# An antibody Fv against the helical face of a NIPSNAP protein

The binder covers a largely helical surface on a NIPSNAP family protein from Desulfosarcina ovata. Charged side chains dominate it, with an exposed methionine and phenylalanine offering greasier footholds.

Target: MITCYLRYVIDPYKIDQFEEYAKMWIPLVNKFEGTHHGYWLPYEGANNIAIALFSFPSLKAYEEYRMKIAQDEDCQKAFKFKEETRCIKSIERSFMKPLLE

Starting Fv: VH: EVQLQESGPSLVKPSQTLSLTCSVTGDSVTSGFWSWIRKFPGNKLEYMGYIGDSGKAFYHPSLKSRISITRDTSKNQYYLQLNSVTTEDTATYYCARDSPSYWGQGTSVTVSS VL: DIVLTQSPATLSVTPGDSVSLSCRASQSVIMFLHWYQQKSHESPRLLIKYGDERVSGIPSRFSGSGSGTDFTLSINSVETEDFGMYFCQQTSQLPYTFGGGTKLEIK

Predicted structure:
Amino acid sequence: MITCYLRYVIDPYKIDQFEEYAKMWIPLVNKFEGTHHGYWLPYEGANNIAIALFSFPSLKAYEEYRMKIAQDEDCQKAFKFKEETRCIKSIERSFMKPLLE
Amino acid sequence: EVQLQESGPSLVKPSQTLSLTCSVTGDSVTSGFWSWIRKFPGNKLEYMGYIGDSGKAFYHPSLKSRISITRDTSKNQYYLQLNSVTTEDTATYYCARDSPSYWGQGTSVTVSS
Amino acid sequence: DIVLTQSPATLSVTPGDSVSLSCRASQSVIMFLHWYQQKSHESPRLLIKYGDERVSGIPSRFSGSGSGTDFTLSINSVETEDFGMYFCQQTSQLPYTFGGGTKLEIK
Repeated sequence: MITCYLRYVIDPYKIDQFEEYAKMWIPLVNKFEGTHHGYWLPYEGANNIAIALFSFPSLKAYEEYRMKIAQDEDCQKAFKFKEETRCIKSIERSFMKPLLE
Repeated sequence: EVQLQESGPSLVKPSQTLSLTCSVTGDSVTSGFWSWIRKFPGNKLEYMGYIGDSGKAFYHPSLKSRISITRDTSKNQYYLQLNSVTTEDTATYYCARDSPSYWGQGTSVTVSS
Repeated sequence: DIVLTQSPATLSVTPGDSVSLSCRASQSVIMFLHWYQQKSHESPRLLIKYGDERVSGIPSRFSGSGSGTDFTLSINSVETEDFGMYFCQQTSQLPYTFGGGTKLEIK
């Protein structure tokens, strides 16, 4: 089991667009056998940082997911929405081992 | 670690069928995306197609009438068959696993009478 | 088909120089652009995937940037083992396509 940690730097004038983008991905990760743990949005402090966590059984499963989403119609809509709105300025991606006991 | 090894003839006559085998170790051909890619003289690369975890294949449209990609899960191998070859099919052929991309060492195939 | 145009075709440099290689797509590939290195008589090696994600084991002097139609592979302080061919590939739309390559050679 591995967890993908995503740290987004968001355009603060486009938080609503980012929220719409994030809502698209929760069911899409699950559609491809991932487990989406949710998004954490700006609240108090920095107004432009969000994070997301989702898990796959292995890095191999994650890479297969990346291949499948490239051709999926619903994922393509989400990618186009991100490109058109430009609500995300940058993404930092890390893979972590869960410690849940 | 995933390893891929191409095998097959190095010389094929025009109008014949080119048949290549990719032997896979360190992973199962029943999961993932398993590709054939060729490099022409002059350093031009062409993605020929793949076979996916469902057993379904995708083929480059220009090759669709004469290409077949299949697998044998008991031998952990997958295959390229290219029918009706011409001298324009002369290339180095690679088997590969997409993402992360692992490539075989390549096998040079010449189509000549 | 999406055409990938790599420039320059050849780049002659001295070890220690920093260089940038360009790949331009005929239409947006979003972030589905990957960079490969191929040395003489070797198979291609994946360096950067999805625009800017360095593959494990690839030296940190390699980096990728860009999205949409314009992508750059950067090599900070070129080493002698870096000379060879560099290809970009898109996986946004079938059929997947490669660029024509950039040759990095010693000056």

Every structure here is a model, and every gain, loss or neutral effect is computed rather than measured. Numbering is sequential along each chain, with no antibody scheme. Binder residues are labelled heavy-chain or light-chain, and unlabelled residues are the target's. Each step is compared with the parent sequence, the best design up to then.

## CDR-H1 and the K60 edge

The heavy-chain S31P change is predicted to compromise affinity. The serine hydrogen-bonds to K60, whereas proline only grazes K60 and E64. Proline has no hydroxyl and restricts the backbone, and either could be the cost.

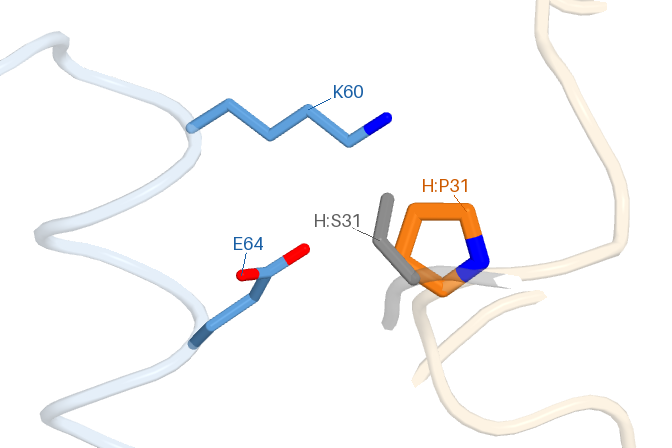
Heavy-chain S31P beside K60 and E64, with the old side chain gray, the new one orange and target residues blue. In every panel, a dashed line is a polar contact in that particular model; the discussion ignores those that don't recur across predictions.

In the heavy-chain D27E variant, modelled recognition is essentially intact. The aspartate forms a salt bridge with K60, while the longer glutamate simply rests against it. That exact pairing seems dispensable with the charge still nearby. The parent sequence keeps its aspartate.

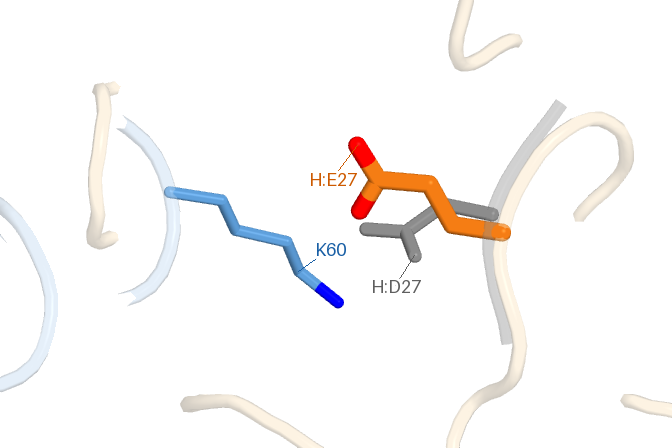
Heavy-chain D27E with K60.

The form carrying heavy-chain S31Y/G32E and light-chain T91Q is expected to grip far less tightly. The original residues hydrogen-bond to K60, E64 and Q71 respectively, the latter two through backbone. The variant cannot be placed reliably. Every replacement is larger and the glutamate brings acid near E64, so crowding and repulsion are both plausible.

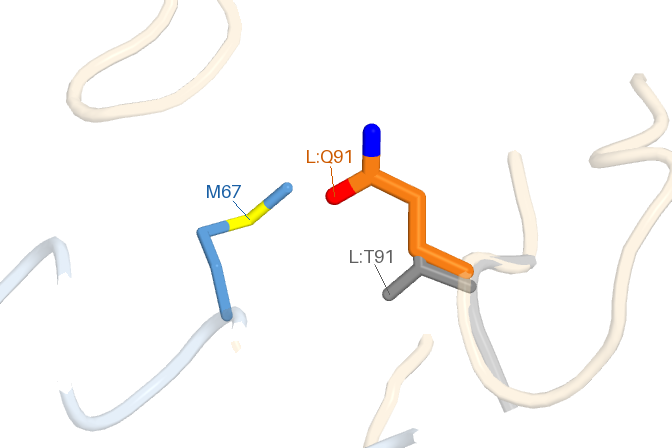
Light-chain T91Q with M67.

## Around M67 and its charged neighbours

Given heavy-chain D98M and light-chain M31D/L94F, the model expects greatly diminished binding. The parent residues lie against M67, F79 and Q71 respectively, and the variant finds no convincing fit. Putting a carboxylate against the F79 ring looks unfavorable, though the changes cannot be separated.

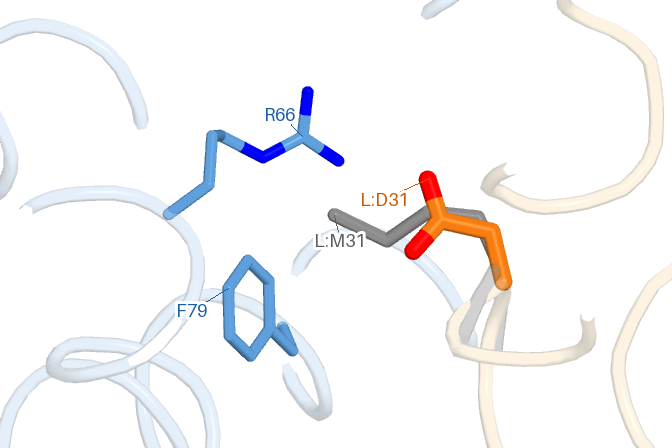
Light-chain M31D with R66 and F79.

After heavy-chain F33M, the predicted interface is less stable. Phenylalanine spans M67 and K68, but methionine keeps only M67, and a new backbone hydrogen bond from light-chain S92 to Q71 does not compensate. A broad ring probably covers this ledge better than a flexible chain.

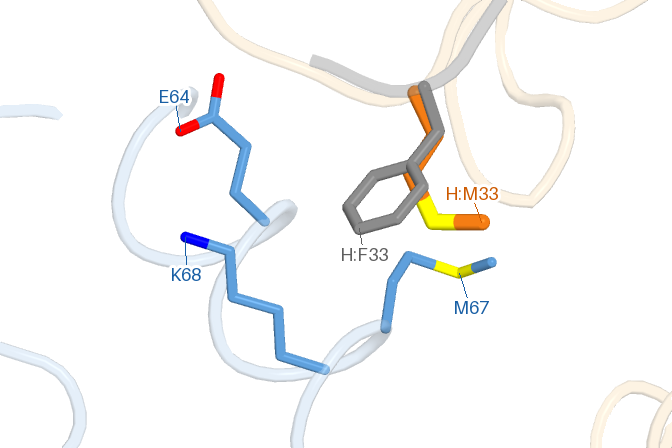
Heavy-chain F33M with E64, M67 and K68.

Heavy-chain D53L with light-chain Y50L/E53Y severely compromises computed affinity. In the parent, the aspartate pairs with K68, the tyrosine leans on R66, and the glutamate bridges R66 and R93. No dependable pose remains. Stripping acids from these basic partners likely outweighs any relief of the aspartate's repulsion from E64.

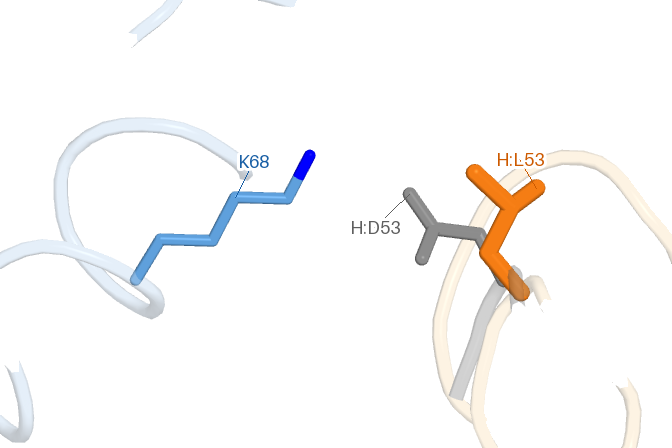
Heavy-chain D53L with K68, the variant laid onto the earlier design's pose.

In the heavy-chain S28R/F33K/P100R variant, predicted recognition is much poorer. The serine has no lasting contact, the phenylalanine covers M67 and K68, and the proline meets E63. The variant's placement is uncertain, perhaps because so much positive charge arrives near K60 and K68.

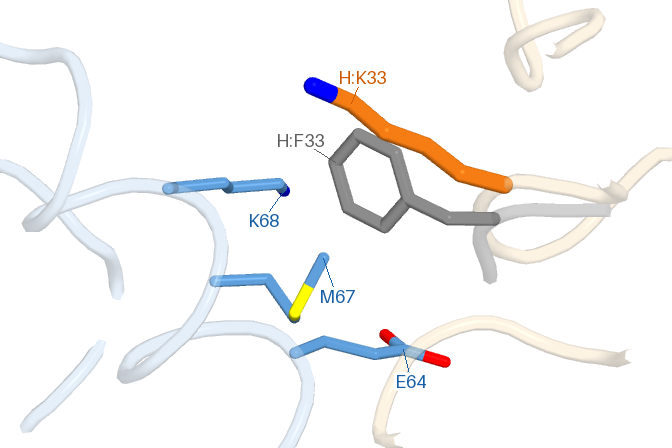
Heavy-chain F33K with E64, M67 and K68, the variant overlaid on the earlier pose.

## The rim and the F79 patch

The heavy-chain F58K form is predicted to grip more tightly, and it becomes the parent sequence. Neither side chain at this CDR-H2 position makes steady contact with the target, and light-chain L94 actually eases away from Q71. The contacts do not explain the gain.

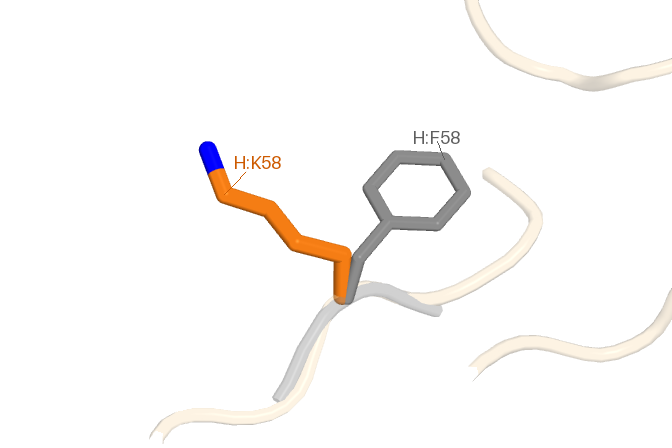
Heavy-chain F58K, with no target residue close enough to draw.

Given light-chain I30R, expected binding is sharply diminished. Isoleucine sits against F79, while with arginine the model cannot settle on a complex. A charged tip presumably suits neither that ring nor neighbouring K80.

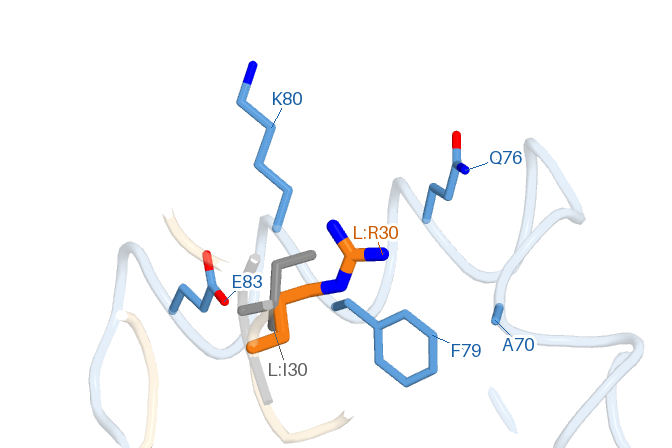
Light-chain I30R with A70, Q76, F79, K80 and E83.

After heavy-chain S31W and light-chain T91N/L94Y, the modelled interface is far less stable. In this parent the serine only skims K60 and E64, the threonine makes a backbone hydrogen bond with Q71, and the leucine brushes Q71. The variant has no trustworthy pose, so light contact may not mean room for large rings.

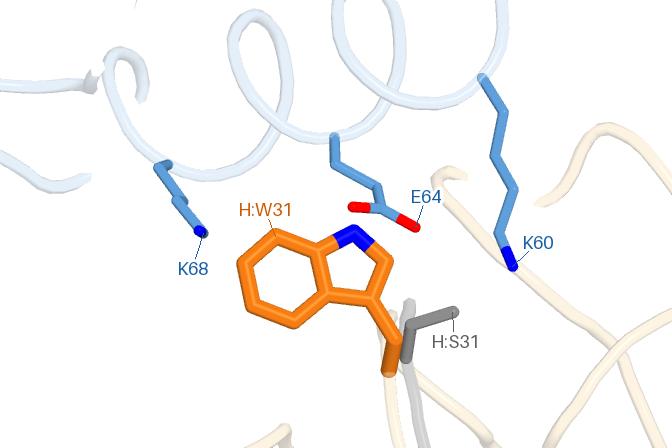
Heavy-chain S31W with K60, E64 and K68, the variant overlaid on the earlier pose.

Heavy-chain D98S with light-chain F32I/Y50Q heavily compromises predicted affinity. The aspartate has no steady partner by now, but the phenylalanine rests on A70 and F79, and the tyrosine on R66. Losing both rings is a reasonable guess at why no clear binding mode survives.

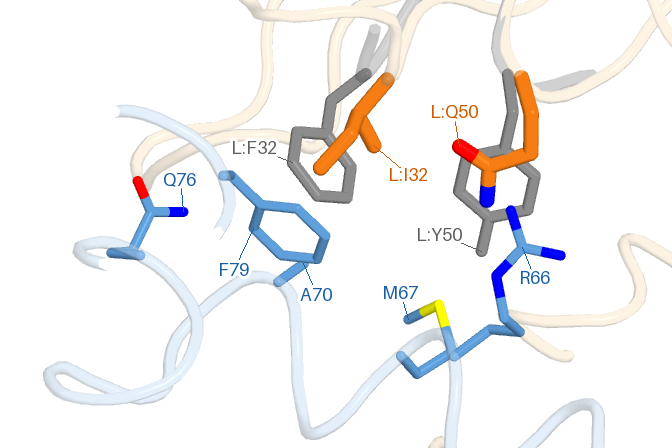
Light-chain F32I/Y50Q with R66, M67, A70, Q76 and F79, the variant overlaid on the earlier pose.

With heavy-chain D98E and light-chain I30Y/V55L, computed recognition is far better, and all three changes enter the parent sequence. Tyrosine extends the isoleucine's F79 contact to K80 and E83. The glutamate reaches M67 as heavy-chain S99 lets go of it, and light-chain position 55 stays out of contact. The wider coverage probably helps, but this step cannot divide the credit.

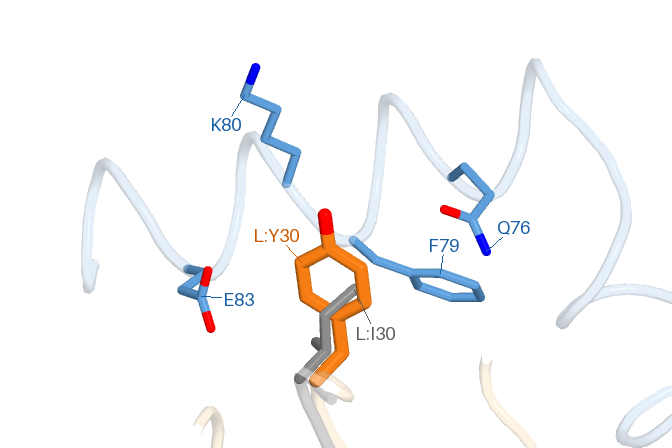
Light-chain I30Y with Q76, F79, K80 and E83.

The light-chain Y30R form is expected to grip far less tightly. Arginine abandons the tyrosine's seat on F79, K80 and E83 for a salt bridge with E20, and the binder shifts. Heavy-chain F33 loses K68, while light-chain S28 and S92 lose hydrogen bonds to E83 and Q71. The new ion pair appears a poor trade.

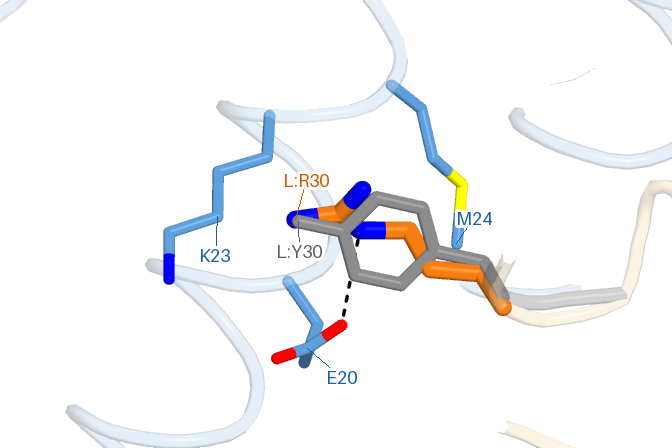
Light-chain Y30R with E20, K23 and M24, the old binder laid onto the new pose.

## Loops along the helical face

Given heavy-chain F33D/S99K and light-chain Q93L, the model expects much weaker binding. The phenylalanine covers M67 and K68, the serine nestles against E63 and hydrogen-bonds to its backbone, and the glutamine hardly reaches Q71. The variant cannot be positioned with confidence. Charges that look complementary to K68 and E63 apparently do not replace close fit.

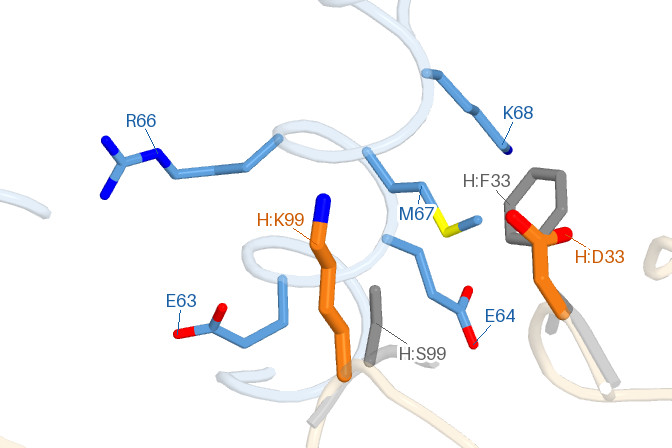
Heavy-chain F33D/S99K with E63, E64, R66, M67 and K68, the variant overlaid on the earlier pose.

After light-chain R54L, the predicted interface is about as stable as before. Neither residue engages the target steadily, which fits the indifference to charge here. The parent sequence retains arginine.

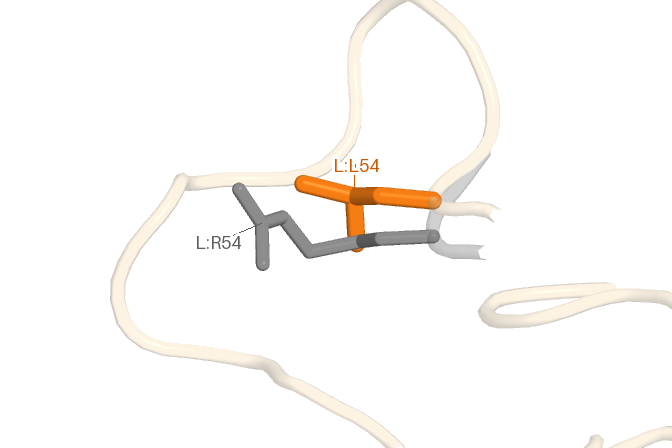
Light-chain R54L, with no target residue within drawing range.

The light-chain Y30L change greatly compromises predicted affinity. Leucine keeps K80 and E83 but loses F79, and the hydrogen bond to Q71 passes from light-chain S92 to light-chain Y96. Hydrophobicity alone seems insufficient: isoleucine reaches F79, leucine the farther residues, and only tyrosine spans the whole patch.

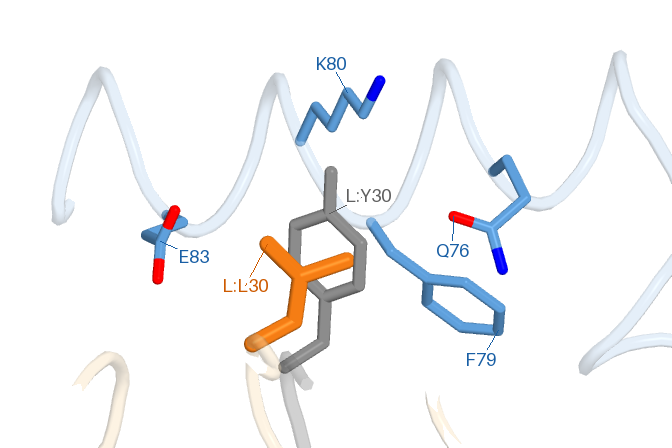
Light-chain Y30L with Q76, F79, K80 and E83.

In the variant with heavy-chain F33L/P100R and light-chain F32S, modelled recognition is far poorer. The phenylalanines cover M67/K68 and A70/F79 respectively, while the proline just skirts E63. No credible pose emerges, plausibly because both hydrophobic footholds lose their rings, though the arginine may contribute.

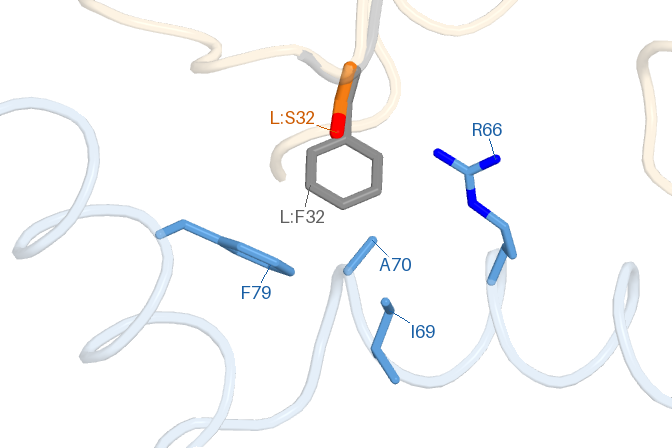
Light-chain F32S with R66, I69, A70 and F79, the variant overlaid on the earlier pose.

## What this target wants

The best design carries heavy-chain F58K/D98E and light-chain I30Y/V55L. It is predicted to bind far better than the start, with a confidently modelled interface.

Final Fv: VH: EVQLQESGPSLVKPSQTLSLTCSVTGDSVTSGFWSWIRKFPGNKLEYMGYIGDSGKAKYHPSLKSRISITRDTSKNQYYLQLNSVTTEDTATYYCARESPSYWGQGTSVTVSS VL: DIVLTQSPATLSVTPGDSVSLSCRASQSVYMFLHWYQQKSHESPRLLIKYGDERLSGIPSRFSGSGSGTDFTLSINSVETEDFGMYFCQQTSQLPYTFGGGTKLEIK

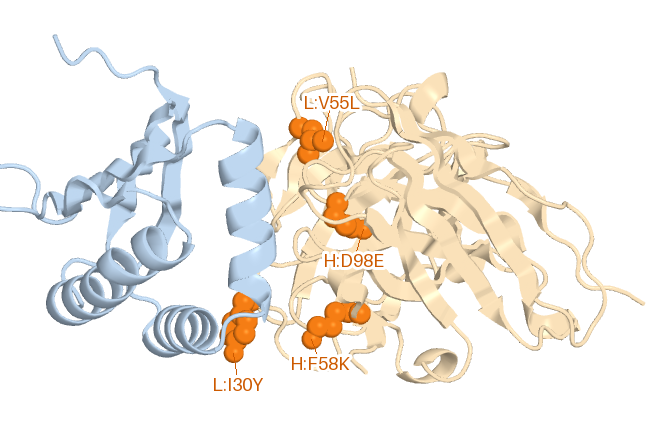
The final complex, target pale blue and binder pale orange, with side chains that differ from the start as orange spheres.

The predictions favor aromatic cover on both hydrophobic footholds. Single changes support tyrosine at light-chain 30, across F79, K80 and E83, and phenylalanine at heavy-chain 33, over M67 and K68. Light-chain M31 and F32 complete the F79 patch, while heavy-chain E98 and light-chain Y96 flank M67.

Around these, the favored design matches charges: heavy-chain D27 with K60, heavy-chain D53 with K68, light-chain K49 with E63, and light-chain E53 with R66 and R93. Light-chain Y50 lies along R66. Serines at heavy-chain 31 and 99 and light-chain 28 and 92 supply hydrogen bonds. Most of these preferences rest on modelled contacts or combined changes, so they are less certain. Lysine at heavy-chain 58 is favored without evident contact.

The predictions argue against arginine or leucine at light-chain 30, methionine at heavy-chain 33 and proline at heavy-chain 31. More tentatively, they discourage removing the interface's rings or acids, or forcing bulk into its small polar positions.